# A nanobody against a Thermococcus Roadblock/LAMTOR2 protein

The surface this nanobody covers has a largely nonpolar stretch of loop and strand, a polar turn, and charged helical segments from both ends of the chain. It belongs to a Roadblock/LAMTOR2 domain-containing protein from Thermococcus.

Target sequence: MGLLDRLRKLLRPESQEFLDFKDMLLRKFEISGFLLATTEGLPIGGTLESPEELSAKLPELKKGLAEIEPSNDYLVITPSAVYCILQVTSDVMMLTKGTRVLTWEEIEELKLATREELKL

Starting nanobody: QVQLQESGGGLVQAGGSLRLSCKASGIILSKYLVTWYRQAPGKERELVALIIPRGRTNTVDSVKGRFTISRDNVQNTVYLEMNNLKPEDTAVYYCNAKDILTDVSYWGQGTQVTVSS

Here is the predicted structure of the unmutated complex.
């Protein structure tokens, strides 16, 4: 890590949270943003805008999807983005925004990496 | 053997303050998602506050600005500092520690908080 990079981190340390994880998500999964929340709708962390509003809505959205087909995990594909709505643990959910449709094997890798990151 | 022990509850007048403690043995709390829940008579248990291993915290809207969760890694203890207490804060308060990798949780026995009007 160079001097300029150290200075950037010192000036805005709280804005640097999850930087290594965010970089890994982008490089490995083409995920540009994410949100972690409890199943009660309380934000834990992430990079997506309006985390309080999104976190409150995420459990209800998943319940609505489950009325069509029960699942722990969902991919939602739009013309502009690919979203993952994931059950990371029994208490923690994740919403991702990216550009690539992940395989189910990659979704399990993503969930494991997320649990490892939260353990750090 | 894993044990979580809550303490610091009691009777307090509205507007008062209490600090709850959740002391652990058999696990290192800084490696866990630690959550305070509360349960009032006749109501379901509800989440109050959390702290993740990295140290990020959050609290529910109803207590935001009044309650603060924190952790002392040397004492292996998580705290809930409760200020400007209201009668609706009356409940049994529980701590929960979840191993995020295995999804295994441990619960304390709870500590009673009673806020008189």
């Amino acid at each position: 890590m160079g001097l300029l990079d150290r200075l950037r981190k010192l000036l805005r340390p709280e804005s640097q949270e999850f930087l290594d994880f965010k970089d890994m998500l982008l490089r490995k999964f083409e995920i540009s943003g994410f949100l972690l929340a409890t199943t009660e709708g309380l934000p834990i962390g992430g990079t997506l805008e309006s985390p309080e509003e999104l976190s409150a809505k995420l459990p209800e959205l998943k319940k609505g999807l489950a009325e069509i087909e029960p699942s722990n995990d969902y991919l939602v594909i739009t013309p502009s983005a690919v979203y993952c709505i994931l059950q990371v643990t029994s208490d923690v959910m994740m919403l991702t925004k990216g550009t690539r449709v992940l395989t189910w094997e990659e979704i399990e890798e993503l969930k494991l990496a997320t649990r490892e990151e939260l353990k750090l | 053997q894993v044990q979580l022990q809550e303490s610091g509850g009691g009777l307090v007048q509205a507007g008062g303050s209490l600090r709850l403690s959740c002391k652990a043995s058999g696990i290192i709390l800084s490696k866990y998602l630690v959550t305070w829940y509360r349960q009032a008579p006749g109501k379901e248990r509800e989440l109050v506050a959390l702290i993740i291993p990295r140290g990020r915290t959050n609290t529910v809207d109803s207590v935001k600005g009044r309650f603060t969760i924190s952790r002392d890694n040397v004492q292996n203890t998580v705290y809930l500092e409760m200020n400007n207490l209201k009668p609706e804060d009356t409940a049994v308060y529980y701590c929960n520690a979840k191993d995020i990798l295995t999804d295994v949780s441990y619960w304390g026995q709870g500590t009673q908080v009673t806020v008189s009007s």

Numbering is sequential along each chain and follows no antibody scheme. All structures and binding outcomes here are predictions, with no measured affinities behind them. Each mutant is built on and compared with the baseline, the best design so far.

## CDR2 and the adjoining helical surface

The mutant I52Y/L101A gives a large predicted loss. In the baseline, binder Ile52 rests on target Ile44, while binder Leu101 lies along target Arg115, Glu116 and Lys119. The mutant has no reliable pose. Tyrosine may be too bulky beside Ile44, but the two mutations cannot be separated here.

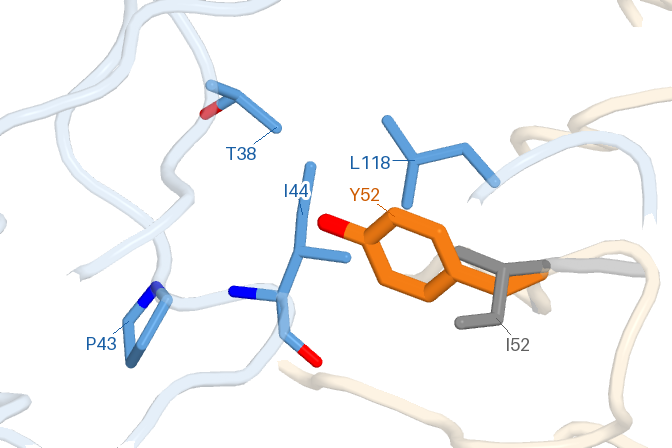
I52Y overlaid on the baseline pose near target Thr38, Pro43, Ile44 and Leu118, with the old side chain gray, the new one orange and target residues blue. In every panel, a dashed line is a polar contact in that particular model; the text follows the consensus of the predictions, so the two can differ.

R54N/R56N is predicted to be strongly deleterious. Binder Arg54 and Arg56 form salt bridges with target Glu117 and Glu17, respectively, and Arg56 also hydrogen-bonds to the backbone of target Ile44. Asparagine lacks arginine's reach and charge, which may explain why no convincing complex emerges.

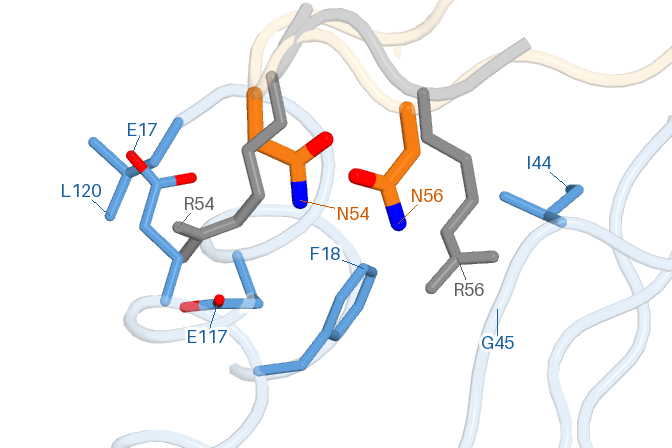
R54N/R56N with target Glu17, Phe18, Ile44, Gly45 and Glu117.

P53N brings a large predicted loss. Binder Pro53 sits against target Leu118 and Lys119, whereas the mutant's placement is uncertain. Proline offers a nonpolar ring and restricts the backbone, so it may both fit this surface and shape CDR2.

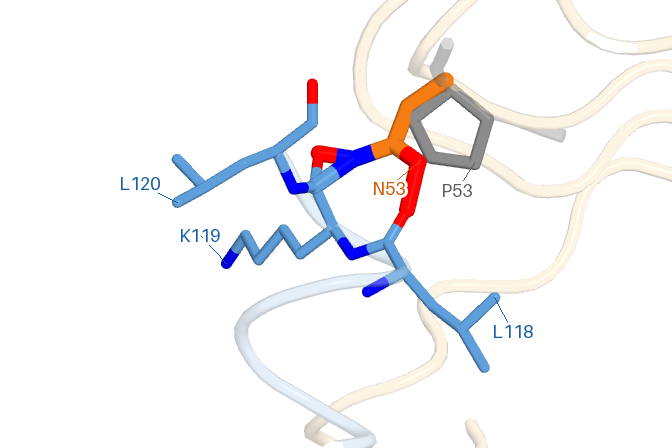
P53N with target Leu118, Lys119 and Leu120.

## The C-terminal helix and its surroundings

I100A/L101S yields a predicted gain and becomes the baseline. Binder Ala100 keeps isoleucine's contacts with target Arg115 and Leu118, while Ser101 only grazes the helix that leucine lay along. Elsewhere, binder Leu50 now reaches target Ile44. Smaller CDR3 side chains may let the nanobody settle better, though neither mutation can take sole credit.

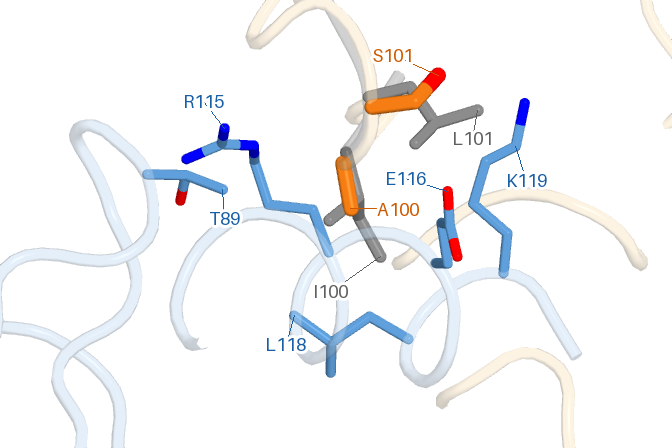
I100A/L101S with target Arg115, Glu116, Leu118 and Lys119.

For L33R, the prediction is a large loss. Binder Leu33 merely brushes target Val92, whereas arginine makes a salt bridge with target Asp91 and a hydrogen bond to the Leu120 backbone. However, binder Asp103 ends up near the like-charged Asp91, and binder Leu50, Pro53 and Arg54 lose contacts with target Ile44, Leu118 and Leu120, respectively. The new bonds seem to cost too much packing.

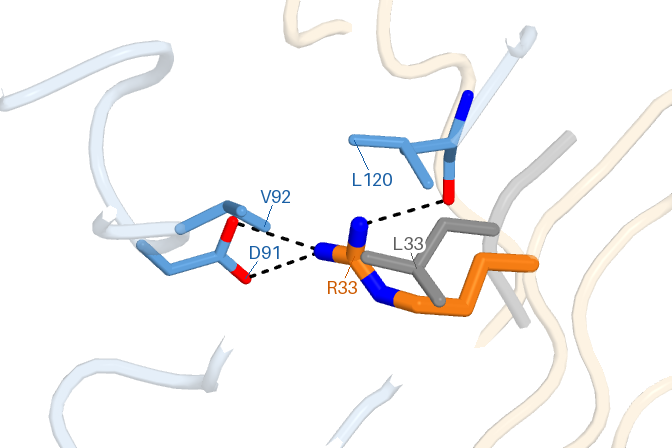
L33R with target Asp91, Val92 and Leu120.

## The acidic sites at target Glu17 and Asp91

R56N alone is predicted to be neutral, and the baseline keeps arginine. Binder Asn56 replaces the salt bridge to target Glu17 with a hydrogen bond and no longer touches target Gly45. Charge appears dispensable here, which casts suspicion on position 54 in R54N/R56N.

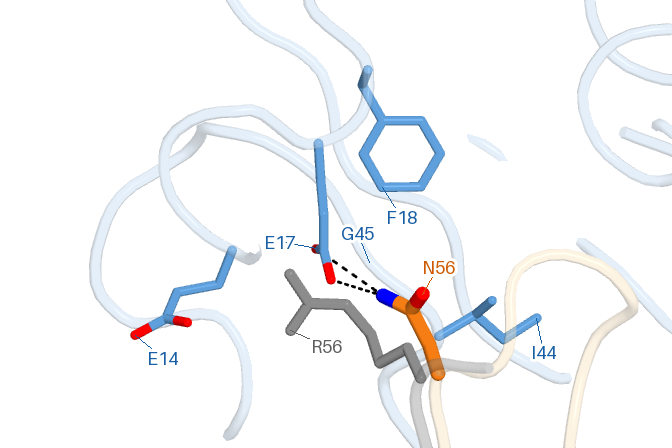
R56N with target Glu14, Glu17, Phe18, Ile44 and Gly45.

K98R is predicted to be beneficial and is carried forward. Both side chains lie against target Asp91 and form a salt bridge with it, and arginine actually gives up lysine's hydrogen bond to target Ser90. Its broad guanidinium group may fit the turn better, but the contacts alone do not explain the gain.

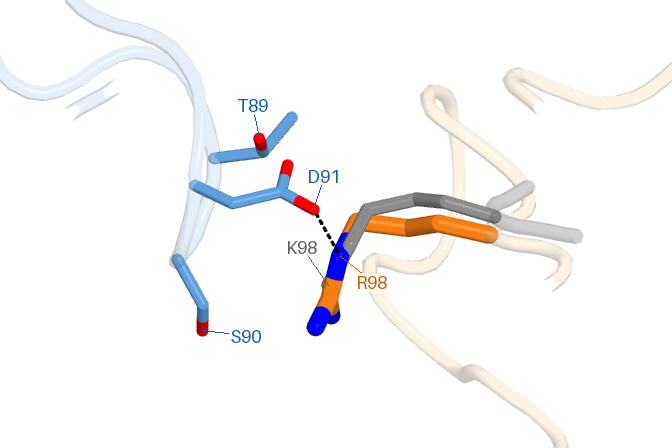
K98R with target Thr89, Ser90 and Asp91.

## The nonpolar patch around target Ile44

With L50W/R54K comes a large predicted loss. In the baseline, binder Leu50 covers target Leu42 and Ile44, and binder Arg54 pairs with target Glu117 while touching Leu120. The mutant cannot be placed reliably. Lysine preserves the charge, so tryptophan's bulk is the likelier problem.

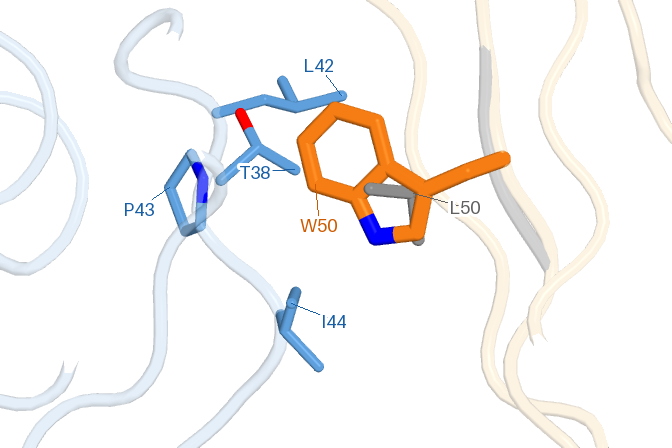
L50W overlaid on the baseline pose near target Thr38, Leu42, Pro43 and Ile44.

I52N is predicted to be highly deleterious. It replaces the binder's hydrocarbon contact on target Ile44 with an amide, and no dependable pose remains. Burying a polar group against a nonpolar side chain is costly, suggesting that this small contact needs to stay hydrophobic.

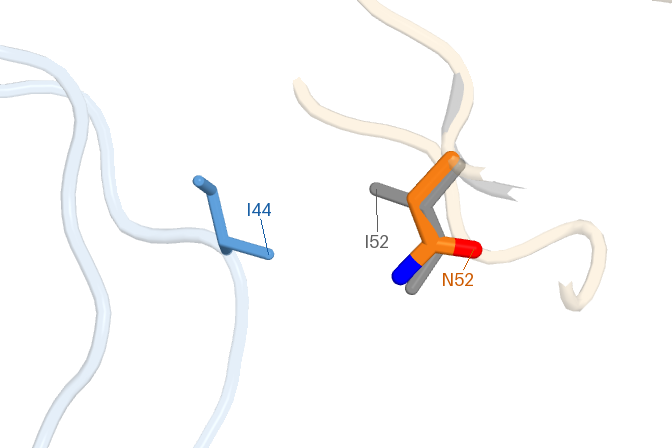
I52N overlaid on the baseline pose beside target Ile44.

## Contacts near the target's turn and C-terminus

The double reversion R98K/A100I produces a large predicted loss. Binder Lys98 regains its hydrogen bond to target Ser90, Ile100 extends to target Lys119, and Ser101 hydrogen-bonds to that lysine. Meanwhile, binder Asp99 loses its salt bridge to Lys119. Undoing K98R presumably accounts for part of the drop, and the bulkier Ile100 may add to it by disturbing that salt bridge.

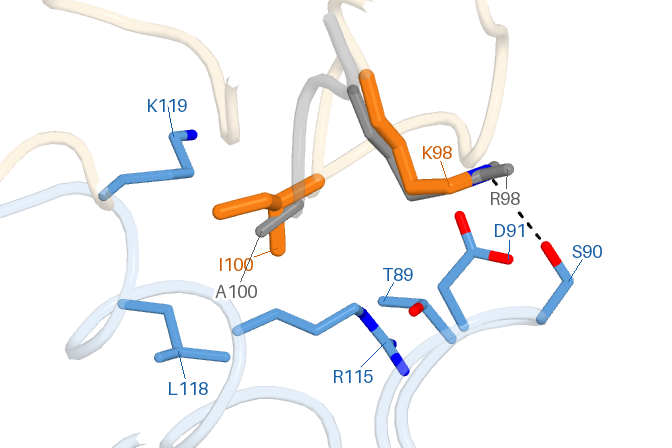
R98K/A100I with target Ser90, Asp91, Arg115, Leu118 and Lys119.

R54Q also registers a large predicted loss. Binder Gln54 still touches target Leu120, as Pro53 now does too, but the salt bridge with target Glu117 gives way to a hydrogen bond to its backbone. Because so much contact survives, the missing positive charge is the likely cause.

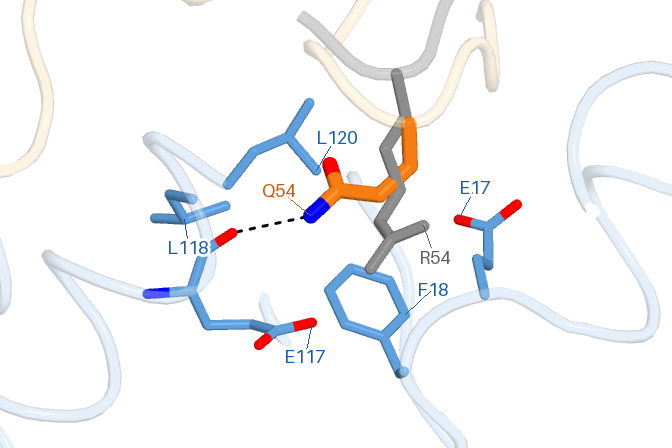
R54Q with target Glu17, Phe18, Glu117, Leu118 and Leu120.

N58T/D103N is predicted to be severely deleterious. In the baseline, binder Asn58 rests on target Leu42 and hydrogen-bonds to the Pro43 backbone, while binder Asp103 lies against target Thr89 and bonds to the side chain and backbone of Ser90. No trustworthy pose is found for the mutant. Threonine has less reach and asparagine is a weaker acceptor than aspartate, so either mutation could be responsible.

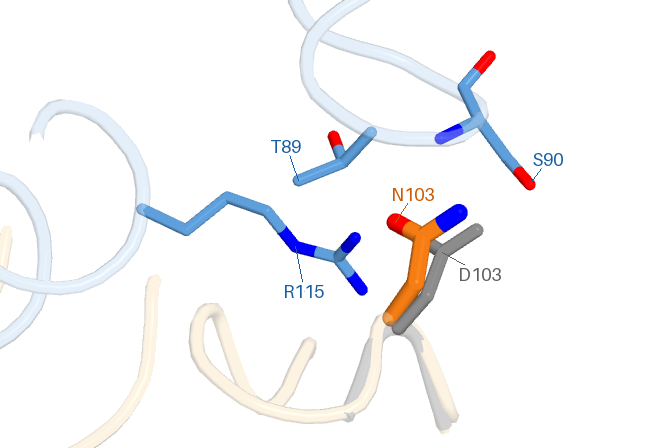
D103N overlaid on the baseline pose near target Thr89, Ser90 and Arg115.

R98Q makes little predicted difference, so arginine stays. Binder Gln98 still lies against target Asp91 and trades the salt bridge for hydrogen bonds to target Thr89 and Asp91. Since neutral glutamine matches arginine while lysine falls short, polar fit probably matters more here than charge.

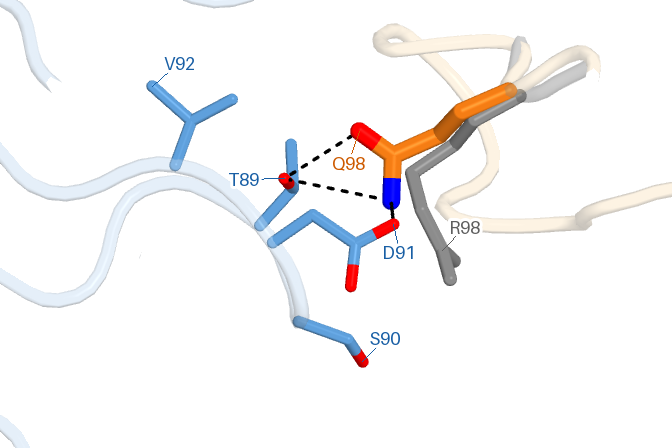
R98Q with target Thr89, Ser90, Asp91 and Val92.

## CDR2 between target Ile44 and Glu117

A large predicted loss follows P53I/R54Y. The binder gives up both the proline against target Leu118 and Lys119 and the charge facing target Glu117, and its position becomes uncertain. This agrees with P53N and R54Q, although the two effects are not separated here.

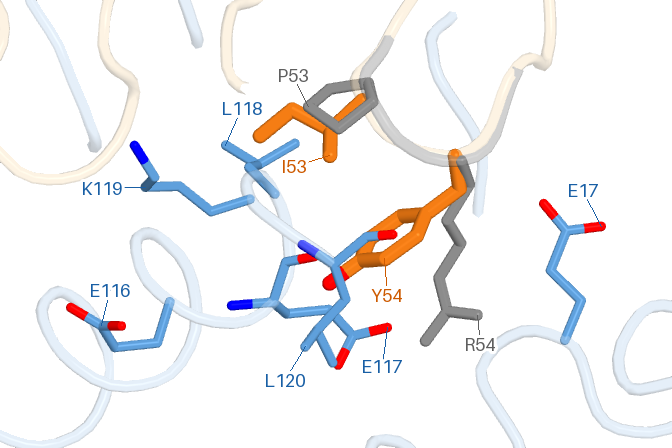
P53I/R54Y overlaid on the baseline pose near target Glu17, Glu117, Leu118, Lys119 and Leu120.

L50I/R54K gives a predicted gain and becomes the baseline. Binder Ile50 keeps target Ile44 and exchanges Leu42 for Thr38. Binder Lys54 retains the salt bridge to target Glu117, leaves Leu120, and lies against Glu17 and Phe18, hydrogen-bonding to the Glu17 backbone. Binder Arg56 loses its hydrogen bond to the target's Ile44 backbone, and binder Val60 leaves target Leu42. Either mutation may drive the gain, but lysine's acceptability here points to tryptophan as the trouble in L50W/R54K.

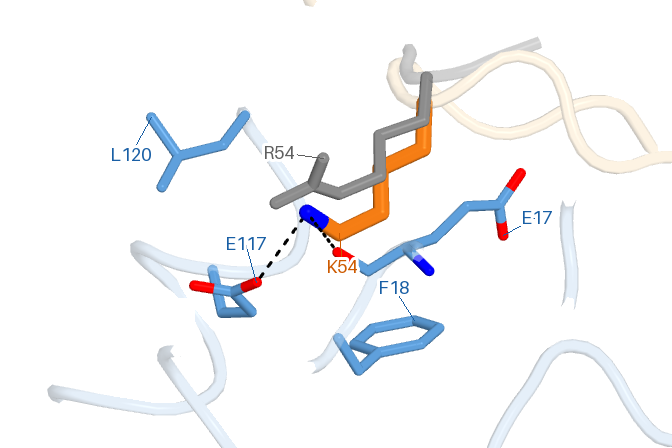
R54K with target Glu17, Phe18, Glu117 and Leu120.

I50S is predicted to be strongly deleterious. Serine is too small and polar to replace binder Ile50 against target Thr38 and Ile44, which plausibly explains the lack of a well-defined complex. Across the variants tried, position 50 seems to need a medium-sized aliphatic side chain.

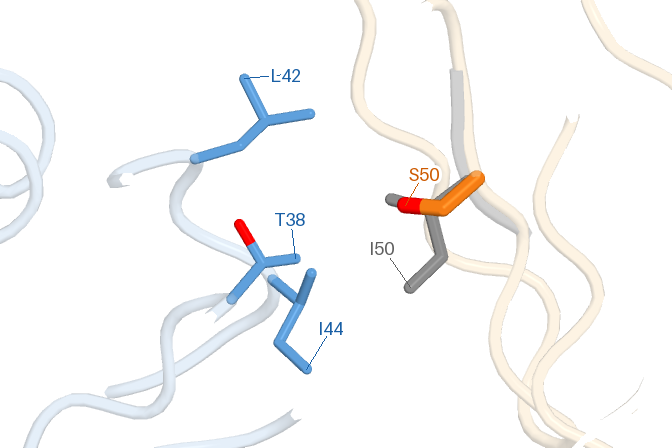
I50S overlaid on the baseline pose near target Thr38, Leu42 and Ile44.

## Around target Lys119

K31P/R98G results in a predicted loss. The backbone of binder Lys31 hydrogen-bonds to target Lys119, whereas proline, which has no amide hydrogen and constrains the loop, scarcely meets it. Binder Gly98 has no side chain to engage target Asp91. A new hydrogen bond from binder Ser101 to Lys119 apparently does not compensate, and either mutation may contribute.

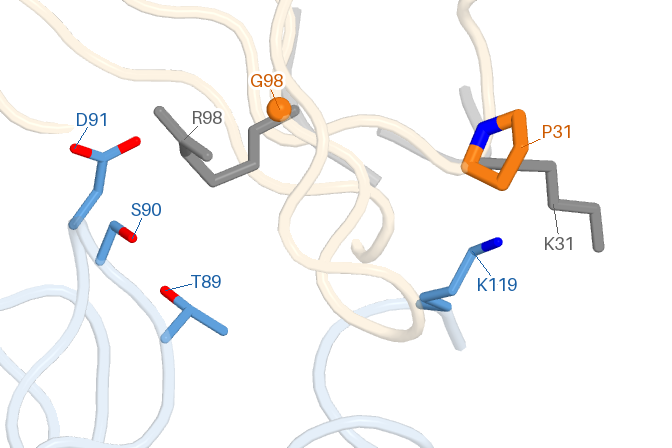
K31P/R98G with target Thr89, Ser90, Asp91 and Lys119.

R56N/D99S leads to a large predicted loss. Binder Asn56 again hydrogen-bonds to target Glu17, giving up arginine's salt bridge and its contacts with target Ile44 and Gly45. Binder Ser99 makes no lasting contact where aspartate paired with target Lys119, while binder Lys54 picks up target Leu120. D99S is the likelier cause, though R56N was predicted to be neutral only on an earlier baseline.

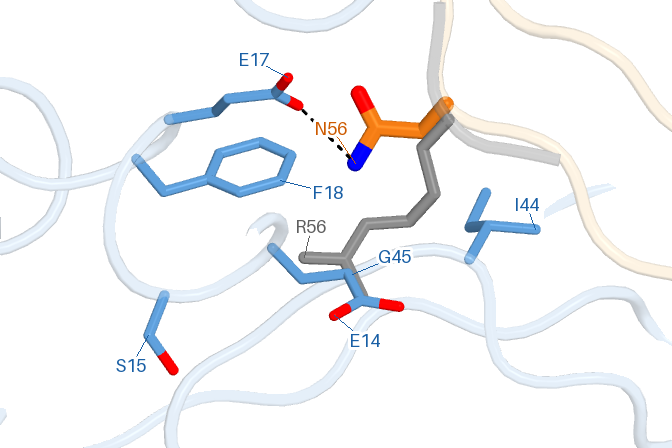
R56N with target Glu14, Glu17, Phe18, Ile44 and Gly45.

## What this target wants

The best design carries L50I/R54K/K98R/I100A/L101S. It shows a large predicted gain over the starting nanobody, and its interface is modelled with confidence.

Final nanobody: QVQLQESGGGLVQAGGSLRLSCKASGIILSKYLVTWYRQAPGKERELVAIIIPKGRTNTVDSVKGRFTISRDNVQNTVYLEMNNLKPEDTAVYYCNARDASTDVSYWGQGTQVTVSS

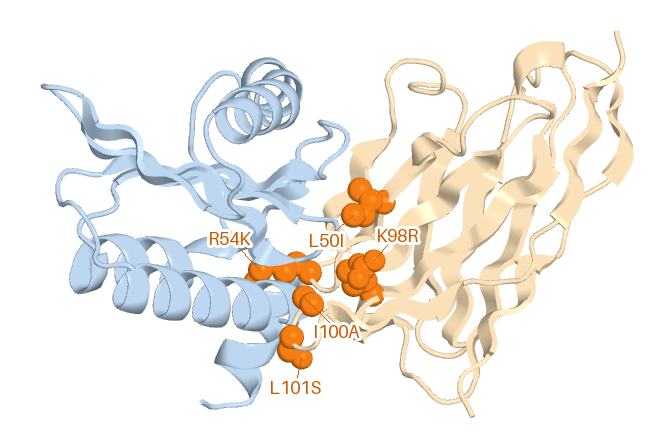
The final complex, with the target pale blue, the binder pale orange and the side chains that differ from the start as orange spheres.

The predictions favor medium-sized aliphatic residues at binder positions 50 and 52 over target Ile44, and proline at 53 against target Leu118 and Lys119. They favor a positive charge at binder position 54 for target Glu117 and, less certainly, aspartate at 99 for target Lys119. Binder position 98 does best with arginine or glutamine facing target Asp91, while 56 can accept asparagine in place of arginine beside target Glu17, at least in one background.

Small residues at binder positions 100 and 101 are favored as a pair along the target's C-terminal helix. Binder Lys31, Asn58 and Asp103 are worth keeping for their hydrogen bonds, although none is tested alone. The predictions argue against polar residues at binder positions 50, 52 and 53, probably against large aromatics at 50 and 52, and against an uncharged residue at 54. They also disfavor arginine at 33, where a new salt bridge comes with lost packing elsewhere.